# An antibody interface on a Streptomyces ArsR regulator

A loop proline, flanked by a threonine and an arginine, offers a small nonpolar foothold on a heavily charged surface. It belongs to the target, an ArsR family transcriptional regulator from Streptomyces, and the binder facing it is an antibody Fv. All structures and binding outcomes here are computational predictions, not measured results.

Target: MNREGPVVLVDGEGVPVPEPLGKLIGFARARILILLDTPRSTSDLVALGGQALGSVGNHLKVLRDACLVERQRVGRSVLYRRTDVGEIIVKASER

Starting design: VH: QVQLQQPGAELVKPGASVRLSCKASGYTFTSNSMYWVRQRPGQGLQSIGGIKILTDKINFNERFKTKATLTVDKSSSIAYLQLNSLTSEDSAVYYCTRDSRSSPWEGLPYWGQGTLVTVSA VL: DIQMTQTTSSLSASLGDRVTISCRASQDISKFLNWYQQKPDGTVKLLIYYTDQLQSGVSSRFSGSGSGTDYSLTIKNLEQEDIATYFCQQSGSTPVTFGGGTKLEIK

Numbering runs sequentially along each chain, not by an antibody scheme. Binder residues are marked heavy or light, and all others are the target's.

At the start, heavy K52 forms salt bridges with target D37 and E87, while heavy L54 and T55 rest on the helix running through D84 and K91. Light F32 covers the proline, P39, and light Y50 lies on the target's strands. Each mutant is built from the best design so far, the incumbent, and compared with it.

## The heavy loops, the strands and the helix

Heavy R101→Q with light G92→K is expected to reduce affinity. The arginine forms a salt bridge with target E70 and a hydrogen bond with Q72, though it lies against the like-charged R81. The glycine grazes target T38 and R40. The mutant cannot be placed reliably, so a lost salt bridge and repulsion from R40 are only possible causes.

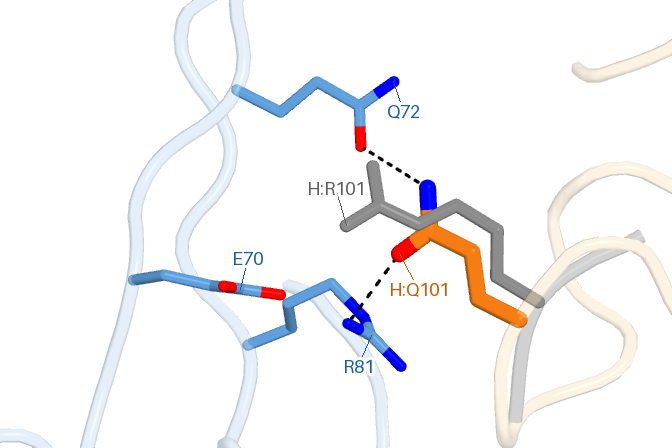
Heavy R101→Q beside target E70, Q72 and R81, with the old side chain gray, the new one orange and the target's residues blue. These views use one predicted model apiece and draw its polar contacts as dashes; the text follows the consensus of the predictions, so the two can differ.

Heavy L54→V with heavy S103→D gives a large predicted loss. The leucine nestles against target D84 and I88, and the serine skims P39 and R81. No dependable pose emerges. Valine may be too short to reach the helix, or aspartate may be costly to bury near the target's proline.

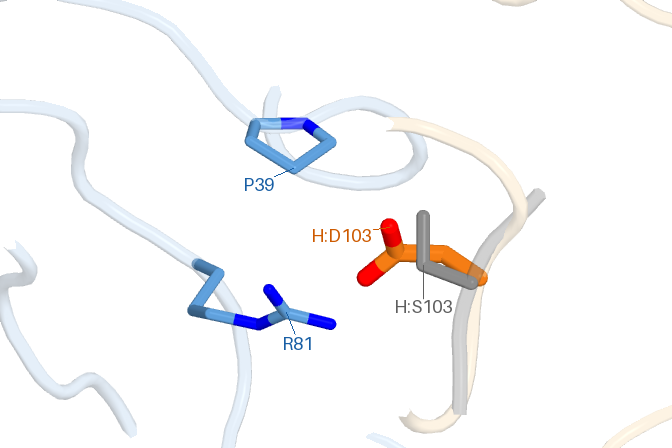
Heavy S103→D, overlaid on the earlier pose, with target P39 and R81.

With heavy R101→N, P104→F and E106→Q, predicted binding is much stronger, and this mutant becomes the incumbent. Where heavy P104 has no lasting contact, the phenylalanine spreads across target E70, R71, Q72, L79, Y80 and R81. Even charged strands offer carbon surface that a flat ring can cover. The pose shifts, and heavy Q106 settles on target T38 and P39 as heavy W105 leaves P39. Heavy N101 only brushes R81, giving up the E70 salt bridge but also removing a positive charge beside another. The ring is the most visible change, although the swaps share the credit.

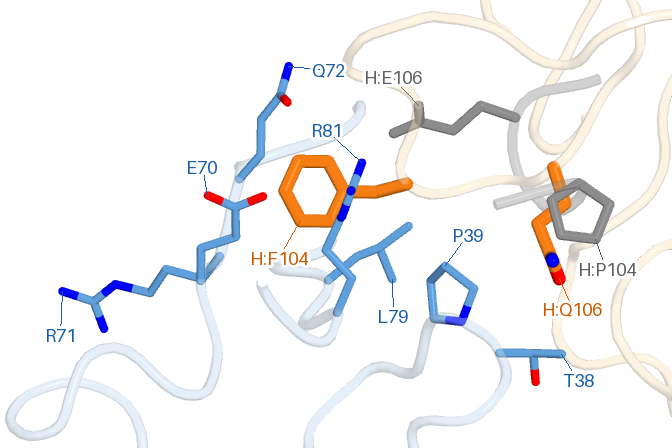
Heavy P104→F and E106→Q, overlaid on the new pose, with target T38, P39, E70, Q72, L79 and R81.

## The light chain around the proline loop

Light Y49→A, Y50→G and G92→A are predicted to impair binding severely. Light Y49 hardly reaches target V74, but light Y50 covers V74, S77 and L79 and hydrogen bonds to S77. Light G92 now has a backbone hydrogen bond to R40. The mutant's placement is uncertain, and stripping the ring from position 50 is a plausible cause of the loss.

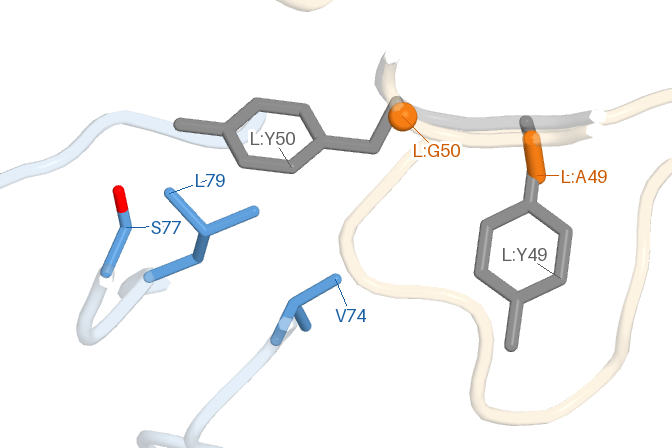
Light Y50→G and Y49→A, overlaid on the earlier pose, with target V74, S77 and L79.

The mutant carrying heavy N101→S and light G92→F outperforms the incumbent in silico and replaces it. Light F92 keeps the backbone bond to target R40, adds one to T38 and reaches the hydrophobic L48, a natural partner for a phenyl ring. Heavy S101 loses even the faint contact with R81. Elsewhere, heavy F104 gains a backbone bond to Q72, and heavy Q106 lifts off P39.

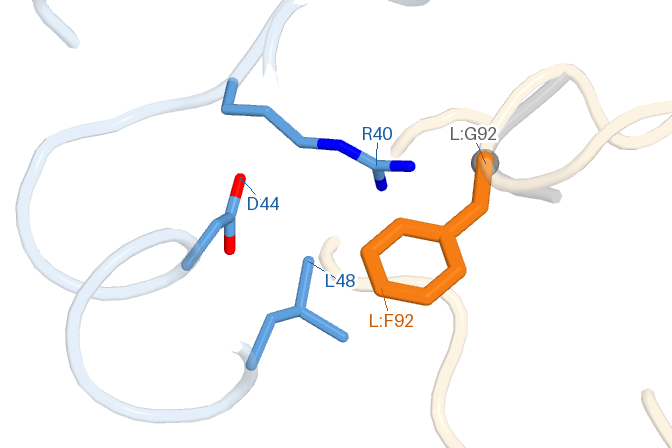
Light G92→F with target R40, D44 and L48.

Light S30→N with F32→V makes predicted binding much weaker. The asparagine preserves serine's hydrogen bond to target D44 and also presses against that residue. The valine, however, loses the ring's hold on P39 and L79. This suggests that the position needs reach as well as hydrophobicity.

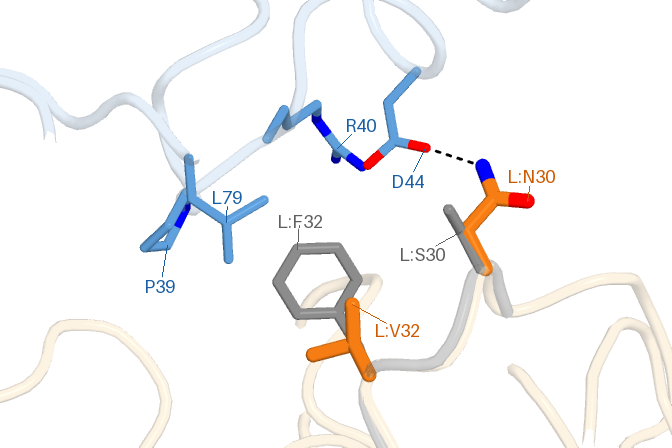
Light S30→N and F32→V with target P39, R40, D44 and L79.

## The middle of CDR-H3 and the CDR-H2 edge

Heavy S102→R and F104→L, together with light Y50→F, are expected to reduce affinity sharply. The serine only grazes target Q72, whereas arginine forms a salt bridge with D84 but crowds the positive R81. Leucine trades the ring's broad strand coverage for a faint touch on Q72. Light F50 keeps the tyrosine's packing but has no hydroxyl to bond to S77. The new salt bridge apparently cannot offset the rest.

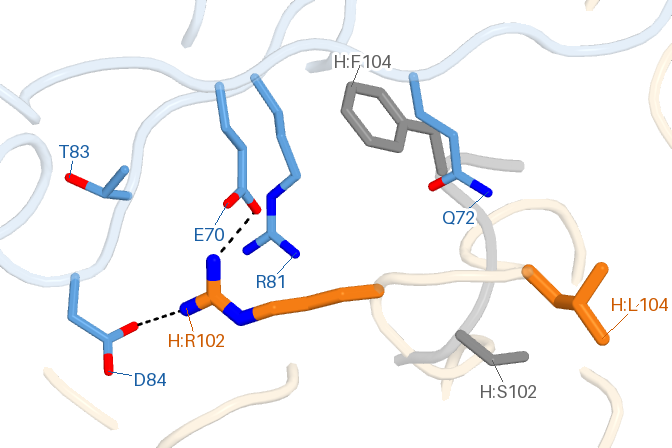
Heavy F104→L and S102→R, overlaid on the new pose, with target E70, Q72, R81 and D84.

A mutant with heavy L54→Y, heavy T55→S and light Y50→L underperforms badly in silico. In the incumbent, the leucine meets target D84 and I88, the threonine lies against E87 and K91 with a backbone bond to K91, and the tyrosine covers the strands. Both the helix and strand patches are altered at once, and without a trustworthy pose their effects cannot be separated.

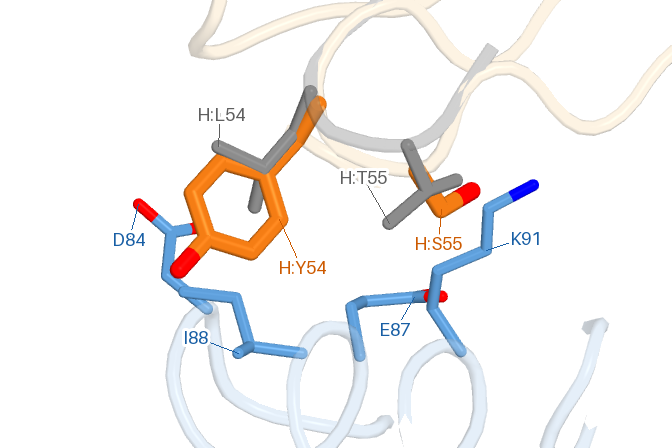
Heavy L54→Y and T55→S, overlaid on the earlier pose, with target D84, E87, I88 and K91.

Heavy K52→R, S103→L and F104→I bring a large predicted loss. Arginine reproduces the lysine's contacts, including the salt bridges to target D37 and E87. Heavy L103 leans on R81 where serine only skims Q72, but heavy I104 finds no stable partner. Heavy K57 also comes near the like-charged target R82. Lost strand coverage may contribute, though it is not tested alone.

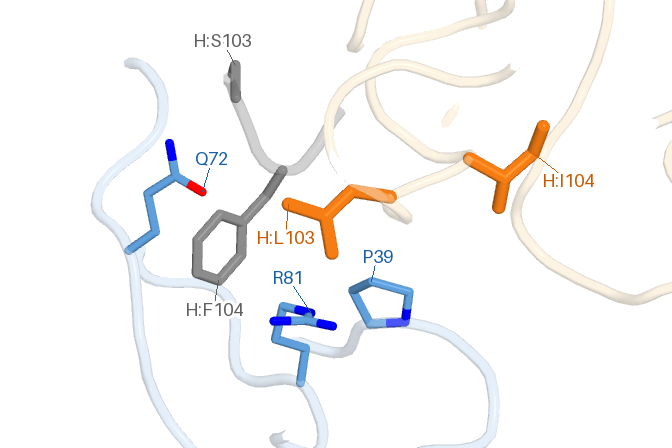
Heavy F104→I and S103→L, overlaid on the new pose, with target P39, Q72 and R81.

## CDR-L1 and CDR-L3 along target D37 to L48

Heavy L54→F with light F32→Y and F92→P is predicted to impair binding greatly. The original residues meet target D84 and I88, P39 and L79, and L48, respectively. The mutant has no reliable pose, so any explanation is tentative. Proline removes the aromatic ring and constrains a backbone that bonds to T38 and R40, while the other swaps add bulk where the fit may already be close.

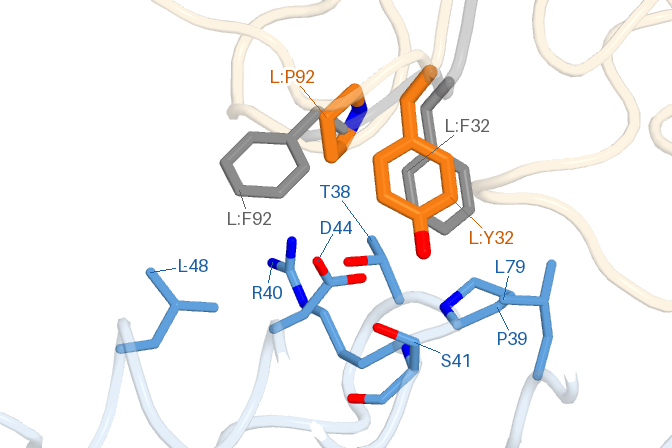
Light F32→Y and F92→P, overlaid on the earlier pose, with target T38, P39, R40, L48 and L79.

After light F32→I and F92→L, predicted binding is far weaker. Both side chains stay hydrophobic, yet the complex can no longer be modelled with confidence. The contacts with target P39, L79 and L48 seem to depend on the size or flatness of at least one ring.

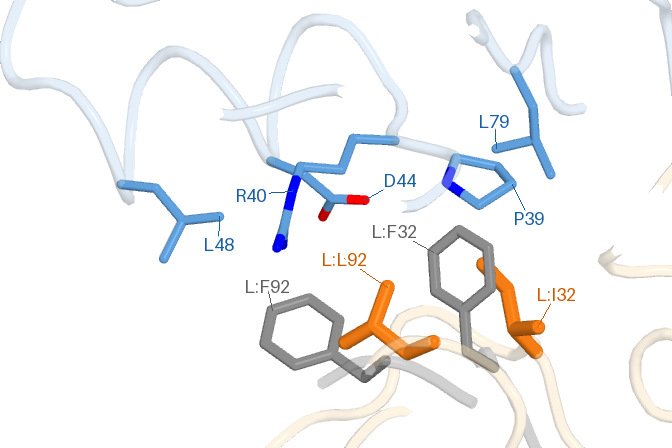
Light F92→L and F32→I with target P39, R40, L48 and L79.

Heavy S101→K with light T94→N and P95→K is expected to enhance affinity, and these swaps pass into the incumbent. Heavy K101 makes a backbone bond to target R81, where serine has no steady partner. Light N94 turns marginal contacts into a hydrogen bond to D37 and packing on T38, its amide being a suitable donor for a carboxylate. Light K95, like the proline before it, holds nothing. The additions appear to outweigh the loss of heavy F104's backbone bond to Q72.

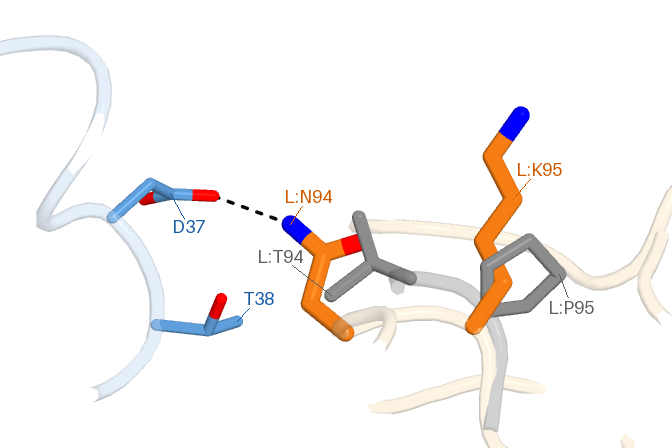
Light T94→N and P95→K with target D37 and T38.

## Across the strands and the flanking helices

Heavy F104→G with light S93→A leaves predicted binding about the same, so the incumbent stays. Glycine only flanks target P39, Q72, V74 and L79, while the alanine meets V10 in place of serine's faint contact with T38. Meanwhile, heavy K101 gains a salt bridge to E70 and a backbone bond to Q72, and light Y49 settles on V74. These contacts may compensate for the missing ring, which appears dispensable in this setting.

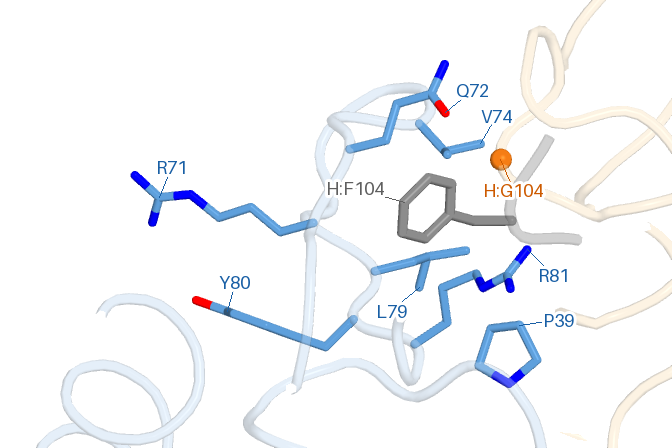
Heavy F104→G with target P39, Q72, V74, L79 and R81.

Heavy S102→K with light F32→V and F92→V produces a steep predicted loss. The lysine loses the backbone bond that heavy S102 now makes to target Q72. Light V32 again lets go of P39 and L79. Light V92 has a backbone bond to T38 but gives up R40 and L48. Light Q53 gains contact with V74, seemingly too little to compensate.

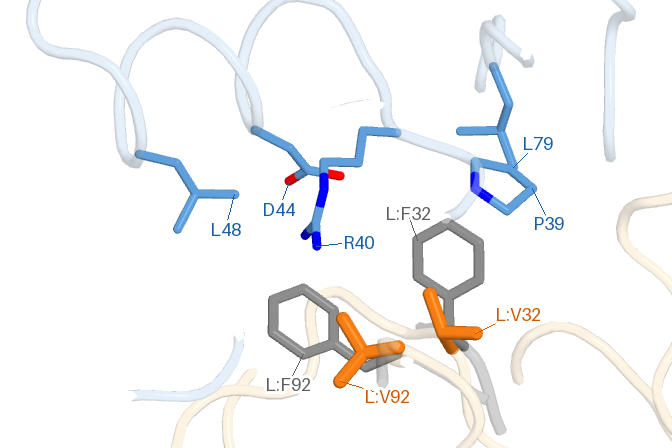
Light F92→V and F32→V with target P39, R40, L48 and L79.

Heavy K52→R with W105→F performs about as well as the incumbent in silico and is not kept. Arginine retains the salt bridges to target D37 and E87 and the bond to D37's backbone, suggesting that either positive side chain serves. Heavy F105 just reaches P39, where tryptophan has no steady contact, and light K95 picks up a salt bridge to target D11.

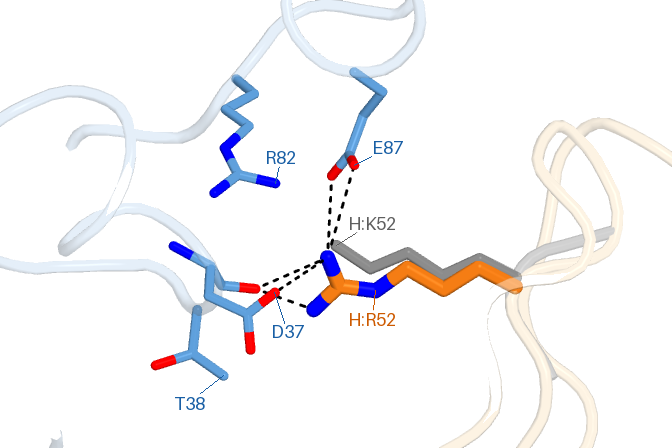
Heavy K52→R with target D37, T38, R82 and E87.

Heavy L54→I with light Y50→K and F92→L is expected to reduce affinity greatly. The swaps alter the branching against target D84 and I88, put a charge where tyrosine covers V74 and L79, and remove the ring from L48. Any could matter, and the pose is too uncertain to tell.

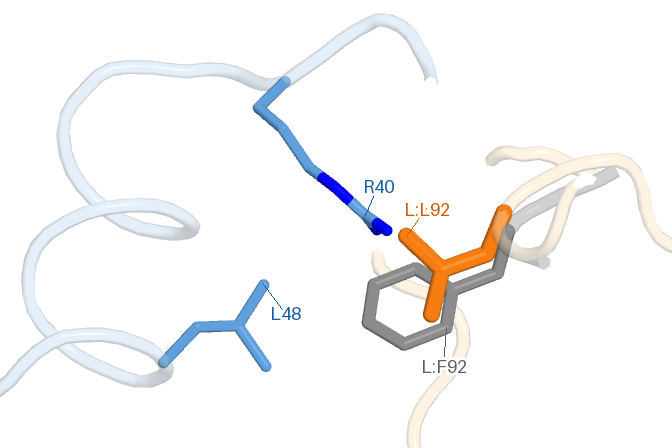
Light F92→L, overlaid on the earlier pose, with target R40 and L48.

## The whole interface

The best design carries heavy R101→K, P104→F and E106→Q with light G92→F, T94→N and P95→K. Its interface is modelled with confidence, and its predicted binding is far stronger than the starting design's.

Final design: VH: QVQLQQPGAELVKPGASVRLSCKASGYTFTSNSMYWVRQRPGQGLQSIGGIKILTDKINFNERFKTKATLTVDKSSSIAYLQLNSLTSEDSAVYYCTRDSKSSFWQGLPYWGQGTLVTVSA VL: DIQMTQTTSSLSASLGDRVTISCRASQDISKFLNWYQQKPDGTVKLLIYYTDQLQSGVSSRFSGSGSGTDYSLTIKNLEQEDIATYFCQQSFSNKVTFGGGTKLEIK

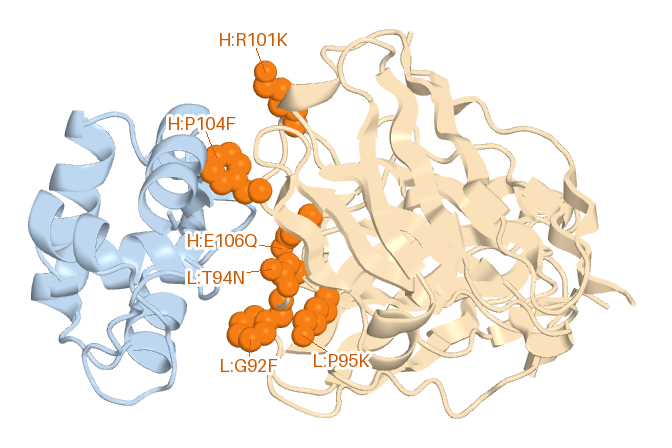
The final complex, with the target pale blue, the binder pale orange and the side chains that differ from the start as orange spheres.

The predictions favor aromatic rings on the light chain: phenylalanine at 32 for target P39 and L79, tyrosine at 50 for V74, S77 and L79, and phenylalanine at 92 for L48. Every mutant replacing one of these fares much worse, though always alongside other swaps. Around them, light S30 and N94 supply hydrogen bonds to target D44 and D37.

On the heavy chain, the predictions favor lysine or arginine at 52 for target D37 and E87, with heavy K57 also pairing with D37, and leucine at 54 and threonine at 55 against the helix. Phenylalanine at heavy 104 covers the strands, although glycine is tolerated in a mutant where neighbors make new contacts. Heavy 101 accepts several polar side chains, and in the final design it and heavy S102 bond through the backbone.

The predictions argue against trading the contacting rings for aliphatic side chains, reshaping heavy L54, or counting on a new salt bridge beside target R81 to make up for lost packing.